# A nanobody against an SMI1/KNR4 family protein

The starting design is a 114-residue nanobody (VHH) that meets an SMI1/KNR4 family protein from Pseudomonadota with all three CDRs. All structures and outcomes here are a model's predictions, not measurements.

Target: MEGGRDGQFWCKGARNAAQTPRFHHRKPGMTKPYLYDASILPKDFTLPKSYVELALSQNQPDLSPWELLFLDVPRSSSYYGAMLQRYPDKPLVPFAIANDESGLFNDGYVVLACFDGNDKSGNPTIYYHDYGSDQHVHWSDRYCIPNFDEWLRVEGEESARYKASRAEDDSI

Starting design: QVQLVESGGGLVQAEGSLRLSCLVSGDTLNPFFQGWYRQAPGKQREFVARINRFGMLNYADSVRGRFTISKDNSKKTLYLQMGSLQPEDTAVYYCRLYSGTDYWGQGTQVTVSS

Co-folded model of the target and the binder:
Amino acid sequence: MEGGRDGQFWCKGARNAAQTPRFHHRKPGMTKPYLYDASILPKDFTLPKSYVELALSQNQPDLSPWELLFLDVPRSSSYYGAMLQRYPDKPLVPFAIANDESGLFNDGYVVLACFDGNDKSGNPTIYYHDYGSDQHVHWSDRYCIPNFDEWLRVEGEESARYKASRAEDDSI
Amino acid sequence: QVQLVESGGGLVQAEGSLRLSCLVSGDTLNPFFQGWYRQAPGKQREFVARINRFGMLNYADSVRGRFTISKDNSKKTLYLQMGSLQPEDTAVYYCRLYSGTDYWGQGTQVTVSS
């Protein structure tokens, strides 16, 4: 059994964040970001300030294979509804999706990164929903990341590793 | 250099149990996923069980409830505990690890007799 719970053992930040995500300018003509209507978010839940600032920024990170959902209104709404139905006692608020058709990231299964809608701190813990996984793991045993800034750091490092392996694979 | 070496296969009677091990040598910092696949004679290789870097488990429907995937990071070993084995579980079982590079073991034969 991996990752026994000792407080927030699984919520540690990135080990050796040697690489920050590359930033690129938002393409002209992109739809306005969607940050959910406050009326549909969990009661007293606040999106993290850094997430809101990123959604409004002209500079967007390349977190491939992650896509930030504030650029995709239909998927934001659809996945949020799915998470409310799946986890009625712990609403998850999705903010990123990885759907890697190459199969190299998560064996082809879709993964959501979600804010814990029960975390009212304004800097919520992040959980993952893997569409390929069983639902039976207790929340205290689930891998998590302590906040959005740490998620960017950790998943930026993982994205760099993914992109490097994609580039090497394509060159053959 | 990463290498995967499976062990624990063999001949077992129906309803029996086996535990497969996959020893990982080399540096595999936080693999994206690790799993077990199998290939029966004359059939395509099929998914059996997976654990990803988030600790989430997934099983093929044909083995759910009978097989358990786990890992021991201190021993760098991935396990597949197989219970209630049936003849249709007969196959070569392969360990897989993807860490940015795709690694496969050599396979271990599991044969379930009636």
């Amino acid at each position: 059994m991996e990752g026994g719970r000792d407080g927030q053992f699984w919520c540690k930040g990135a080990r050796n964040a040697a690489q920050t995500p590359r930033f690129h300018h938002r393409k002209p003509g992109m739809t306005k970001p969607y940050l959910y209507d406050a009326s549909i978010l969990p009661k007293d839940f606040t999106l993290p300030k850094s997430y809101v600032e990123l959604a409004l920024s002209q500079n967007q990170p390349d977190l491939s294979p992650w896509e930030l959902l504030f650029l995709d209104v239909p998927r934001s709404s659809s996945y949020y509804g799915a998470m409310l139905q799946r986890y009625p006692d712990k609403p998850l608020v999705p903010f990123a999706i990885a759907n890697d058709e190459s199969g190299l990231f998560n064996d082809g299964y879709v993964v959501l990164a979600c804010f814990d809608g029960n975390d009212k701190s304004g800097n919520p813990t992040i959980y993952y929903h893997d569409y390929g996984s069983d639902q039976h793991v207790h929340w205290s045993d689930r891998y998590c990341i302590p906040n959005f800034d740490e998620w960017l750091r950790v998943e930026g490092e993982e994205s760099a590793r993914y992109k490097a392996s994609r580039a090497e694979d394509d060159s053959i | 250099q990463v290498q995967l070496v499976e062990s624990g296969g063999g001949l077992v009677q129906a309803e029996g149990s086996l535990r497969l091990s996959c020893l990982v040598s080399g540096d595999t910092l936080n693999p994206f996923f690790q799993g077990w696949y199998r290939q029966a004679p004359g059939k395509q290789r099929e998914f059996v069980a997976r654990i990803n870097r988030f600790g989430m488990l997934n099983y093929a429907d044909s083995v759910r409830g009978r097989f358990t995937i786990s890992k021991d990071n201190s021993k760098k070993t991935l396990y597949l505990q197989m219970g209630s084995l049936q003849p249709e579980d007969t196959a070569v079982y392969y360990c897989r690890l993807y860490s940015g590079t795709d690694y496969w073991g050599q396979g271990t034969q599991v044969t379930v007799s009636s």

Numbering is sequential along each chain, not by an antibody scheme. In CDR2, R50 and R53 form salt bridges with target D130 and E155, N52 hydrogen-bonds to target N106 and D130, and F54 rests against target V111, Y128 and Y143. CDR1's F32 lies against target F105, R161 and Y162, while CDR3 reaches the target helix carrying R161 and S165.

Each step is compared with the baseline, the best design so far, and its substitutions carry forward only if it comes out ahead.

## Step 1: F33→K, R50→Q, F54→L

With F33→K, R50→Q and F54→L, predicted affinity is much lower. K33 gains a salt bridge to target D107 and L54 keeps the phenylalanine's partners, but neutral Q50 gives up the salt bridge to target D130. The pose shifts, and binder F32 leaves target F105 and Y162. The lost charge pair and aromatic packing may both matter.

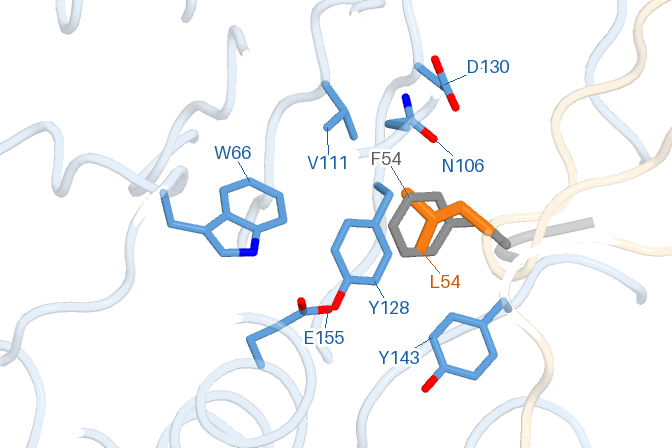
F54→L near target V111, Y128 and Y143, with the old side chain gray, the new one orange and target residues blue. Here and below, any dashes link polar atoms that lie close in one sampled model; the text follows the consensus of the predictions, so the two can differ.

## Step 2: L29→S, N58→R

L29→S and N58→R leave predicted binding essentially unchanged. Position 29 goes from grazing target R161 to no steady contact. R58 keeps the hydrogen bond to target Y109 and lies against that ring, but loses the bond to target G132's backbone, plausibly an even trade.

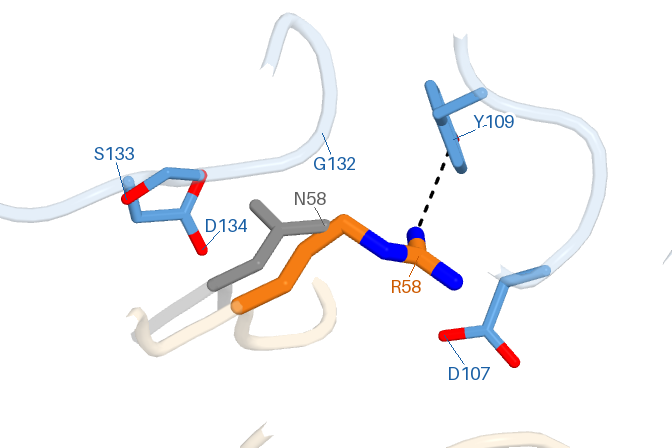
N58→R beside target D107, Y109 and G132.

## Step 3: N52→G, R53→H, Y98→G

After N52→G, R53→H and Y98→G, predicted affinity is about the same. The glycines give up hydrogen bonds to target N106, D130 and S165, and H53 trades the salt bridge with target E155 for contact with target F105 and N106. The pose shifts, and new hydrophobic contacts, including binder F54 with target W66, may compensate.

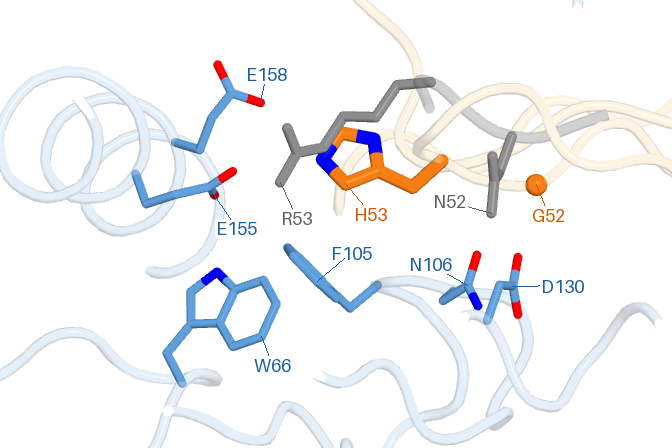
R53→H and N52→G among target F105, N106, D130 and E155.

## Step 4: N30→W, N58→H

N30→W with N58→H makes a much poorer predicted binder. Position 30 loses its backbone hydrogen bond to target R161, and the bulky tryptophan only brushes its surroundings. H58 keeps the bond to target G132 and adds one to target D130, so suspicion falls more on W30, though neither is tested alone.

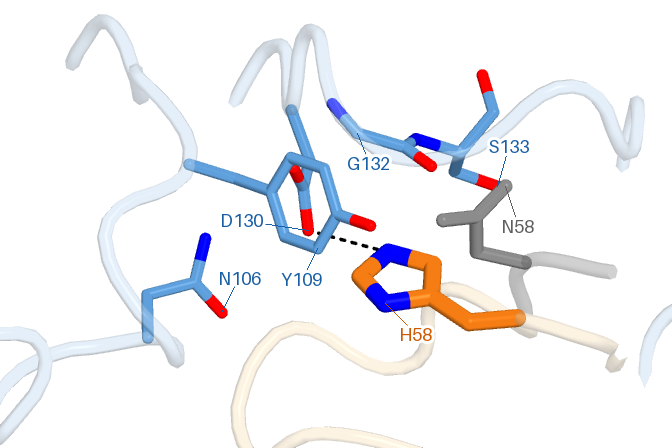
N58→H near target Y109, D130, G132 and S133.

## Step 5: N52→Y, G100→Q

With N52→Y and G100→Q, the modelled interaction gets far weaker. No reliable placement emerges, so new contacts cannot be read. Binder N52 bonds to target N106 and D130 in the baseline, and G100's backbone to target S165. Glycine was tolerated at 52, so crowding by tyrosine seems likelier than lost hydrogen bonds alone.

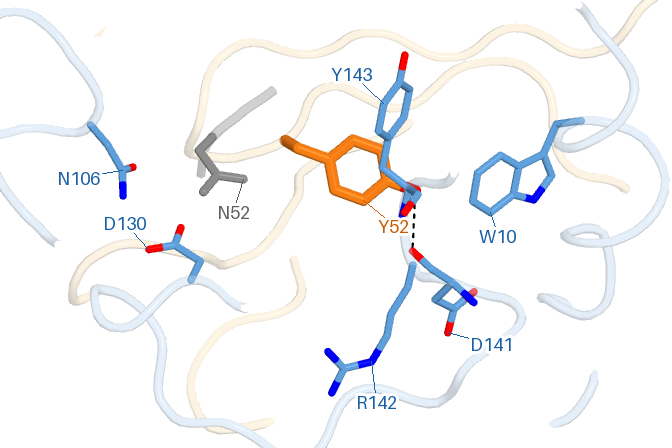
N52→Y with target N106, D130 and R142.

## Step 6: R50→N, F54→Y, N58→V

Predicted binding for R50→N, F54→Y and N58→V is sharply reduced, and the model cannot settle on a pose. N50 cannot form arginine's salt bridge with target D130, V58 has no polar group for target Y109 or G132, and Y54 brings a hydroxyl to a hydrophobic patch. Any could contribute.

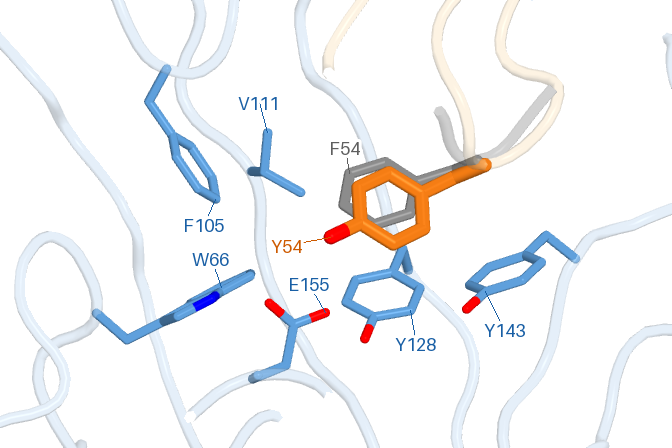
F54→Y, laid onto the earlier design's pose, by target V111, Y128 and Y143.

## Step 7: L29→S, M56→F, S99→D

L29→S, M56→F and S99→D together give higher predicted affinity and become the baseline. F56 keeps methionine's contacts with target Y128 and D130 and extends to S133; a flat, rigid ring may cover this surface better. S29 now touches target R161, and D99 retains the backbone bond to it. The gain comes despite binder F33 and Y37 losing contact with target D107.

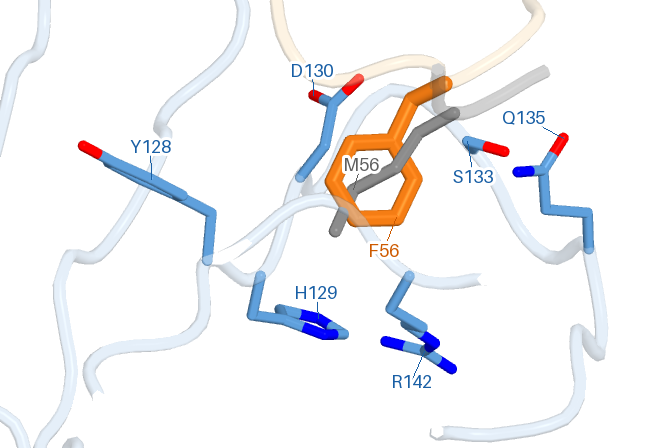
M56→F against target Y128, D130 and S133.

## Step 8: F32→N, F56→D, R96→M

The combination F32→N, F56→D and R96→M is expected to reduce affinity greatly. The nanobody sits differently, and N32 abandons target F105, R161 and Y162. D56 hydrogen-bonds to target S133 but leaves target Y128 and puts a negative charge beside target D130, probably a repulsive pairing. Binder R96 was by now only grazing target L104, and M96 makes no steady contact.

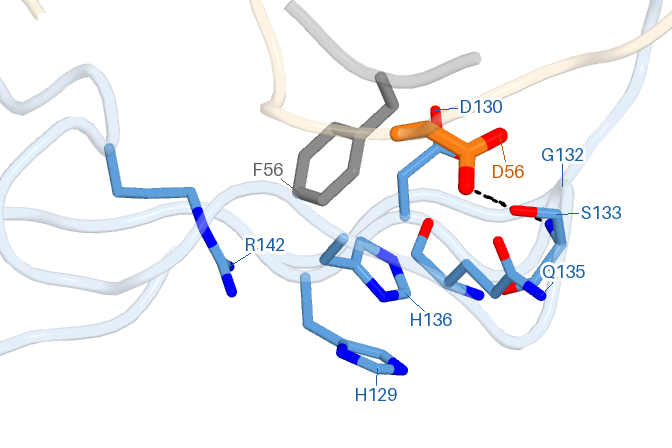
F56→D near target D130, G132, S133 and H136.

## Step 9: Y98→R, G100→I

With Y98→R and G100→I, the modelled interaction gets stronger, and both are kept. R98 preserves tyrosine's contacts with target L104 and S165 and adds a salt bridge to target D169. I100 lies against target R161 and S165, which glycine scarcely reached, and binder D99 now pairs with R161's charge. A closer fit of CDR3 to this helix probably explains the gain.

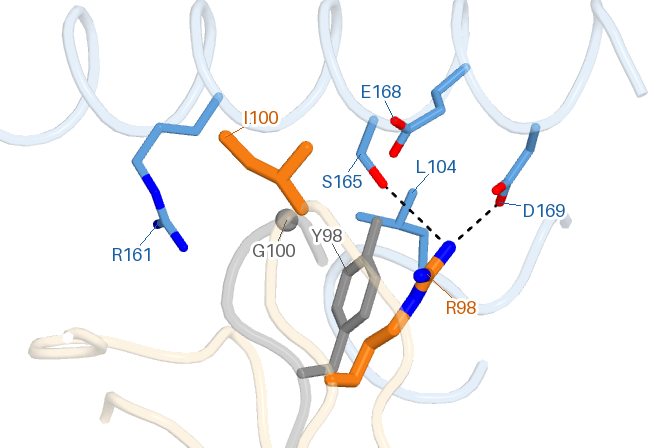
Y98→R and G100→I alongside target L104, R161, S165 and D169.

## Step 10: F32→D, F56→T

F32→D and F56→T lower predicted affinity substantially. D32 loses the ring's contacts with target L104, F105, R161 and Y162 and sits near the like-charged target E158. T56 hydrogen-bonds to target D130 but no longer reaches target Y128, and the pose shifts. As in step 8, small polar residues seem poor replacements for this pair of rings.

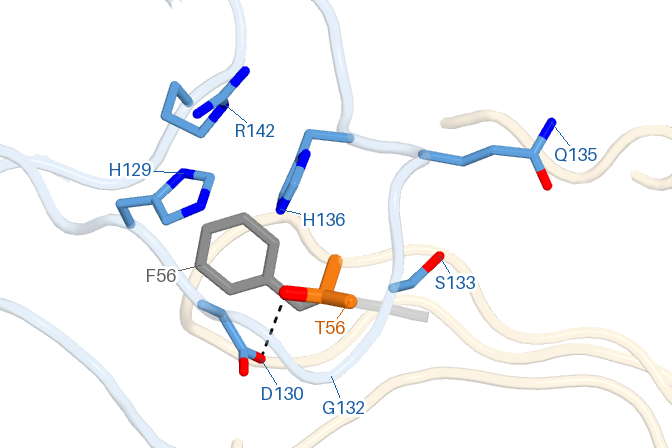
F56→T beside target D130 and S133.

## Step 11: N58→R, D99→S, I100→V

With N58→R, D99→S and I100→V, predicted binding is improved, and the baseline takes all three. Position 58, which touched only target G132, now also meets target Y109 and forms a salt bridge with target D107. S99 swaps a salt bridge for a hydrogen bond to target R161, while V100 still contacts R161 and bonds to target S165 through its backbone. R58 made no such salt bridge in step 2, so any benefit from it probably depends on context.

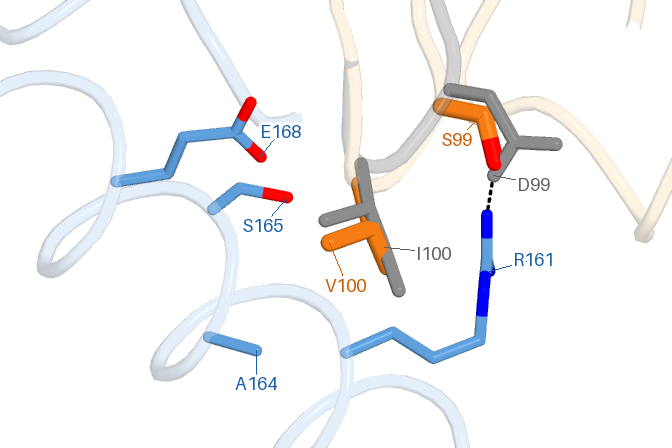
I100→V and D99→S next to target R161 and S165.

## Step 12: F33→W, N52→V, Y59→F

F33→W, N52→V and Y59→F yield a poorer predicted binder. W33 trades contact with target N106 and D107 for a hydrogen bond to target L104's backbone. V52 loses asparagine's hydrogen bonds, and nearby binder R50 loses its salt bridge to target D130, suggesting a disturbed polar cluster. Position 59 has no steady contact either way.

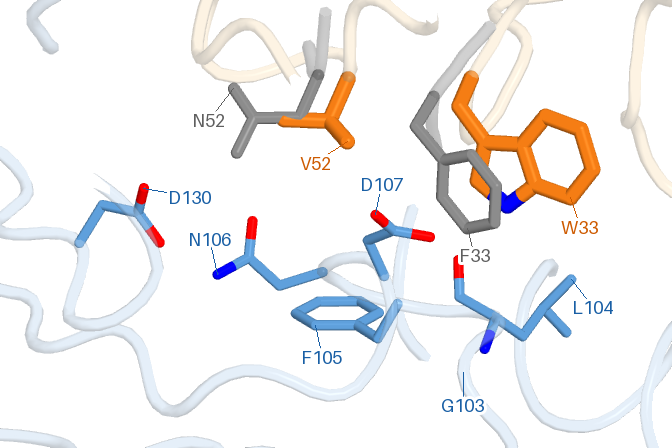
F33→W and N52→V near target L104, N106, D107 and D130.

## Step 13: L57→Y, R98→H, S99→G

For L57→Y, R98→H and S99→G, predicted affinity is lower. Y57 loses the backbone hydrogen bonds that L57 makes to target S133 and Q135. H98, shorter and mostly uncharged, still touches target L104 but drops the salt bridge to target D169, and G99 loses the bond to target R161. These losses may add up.

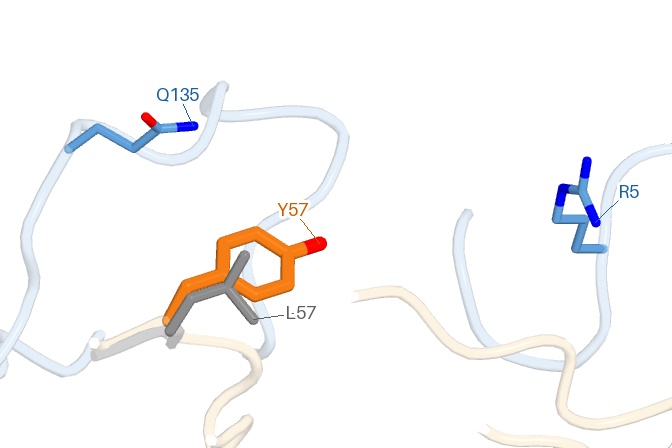
L57→Y with target R5 and Q135.

## Step 14: F54→V, R58→W, R98→L

Under F54→V, R58→W and R98→L, the modelled interaction gets much weaker, with no trustworthy pose. The substitutions remove the positive charges paired with target D107 and D169, and valine is probably too small to span target V111, Y128 and Y143. Their shares cannot be separated.

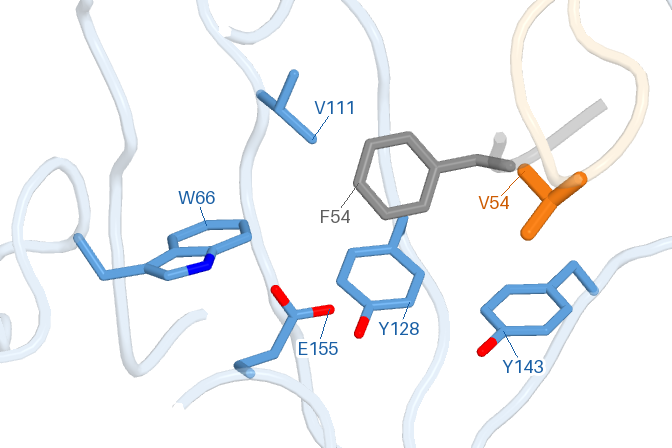
F54→V, laid onto the earlier design's pose, facing target V111, Y128 and Y143.

## Step 15: F32→Y, R98→K, S99→A

F32→Y, R98→K and S99→A reduce predicted binding markedly. Y32 keeps target F105 and hydrogen-bonds to target Y162's backbone, but no longer rests against target R161 or Y162. K98, though still positive, fails to pair with target D169, and A99 lacks serine's hydroxyl for target R161. Even conservative substitutions appear to loosen the hold on this helix.

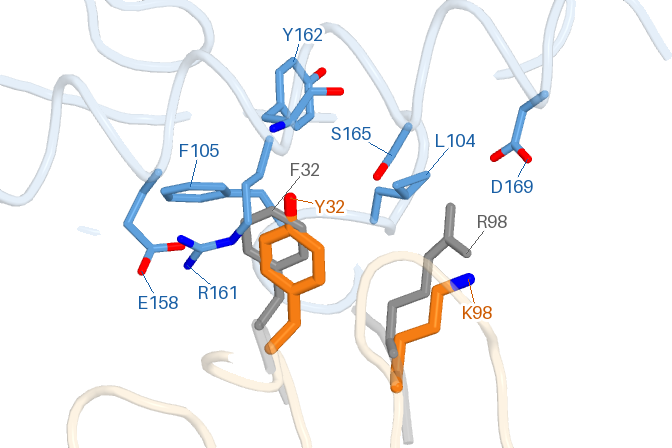
F32→Y and R98→K among target F105, R161, Y162 and D169.

## Step 16: P31→L, N52→Y, F56→M

With P31→L, N52→Y and F56→M, predicted affinity is far lower, and no dependable pose is found. In the baseline, P31 only skims target R161, though proline may shape the loop. Methionine at 56 was compatible with the starting pose, whereas Y52 also accompanied the loss of a pose in step 5, making crowding near target N106 and D130 the leading suspect.

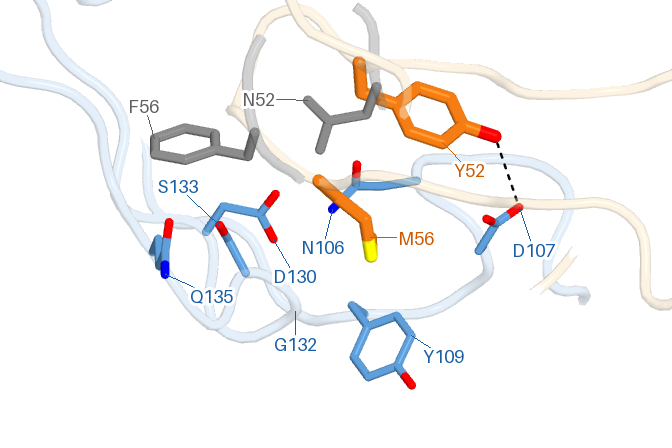
F56→M and N52→Y near target N106, D130 and S133.

## The resulting design

The best design comes from step 11. It carries L29→S, M56→F, N58→R, Y98→R and G100→V, with serine restored at 99. It is a far better predicted binder than the start, and its interface is modelled with confidence.

Final design: QVQLVESGGGLVQAEGSLRLSCLVSGDTSNPFFQGWYRQAPGKQREFVARINRFGFLRYADSVRGRFTISKDNSKKTLYLQMGSLQPEDTAVYYCRLRSVTDYWGQGTQVTVSS

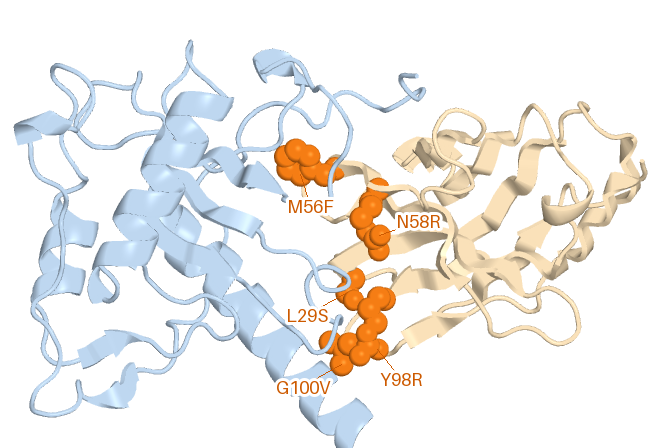
The whole final complex, with the target pale blue, the binder pale orange and side chains that differ from the start as orange spheres.

## What this target wants

The predictions favor positive charge facing the target's acidic residues: binder R50 at D107 and D130, R58 at D107, and R98 at D169. Binder R53 and R64 add salt bridges, though R53 was replaced in step 3 without net cost.

They also favor phenylalanine at binder position 32, against target F105, R161 and Y162; at 54, against target V111, Y128 and Y143; and at 56, against target Y128 and D130. Position 52 seems to need a small residue, with asparagine supplying hydrogen bonds. Along the target helix, serine or aspartate at binder 99 and valine or isoleucine at 100 suit R161 and S165. Binder N30 and L57 contribute backbone hydrogen bonds.

The predictions argue against tyrosine at binder 52, tryptophan at 30, acidic residues at 32 or 56, and giving up R50 or R98, even for lysine at 98. Since substitutions always came in groups, these preferences are inferences rather than isolated effects.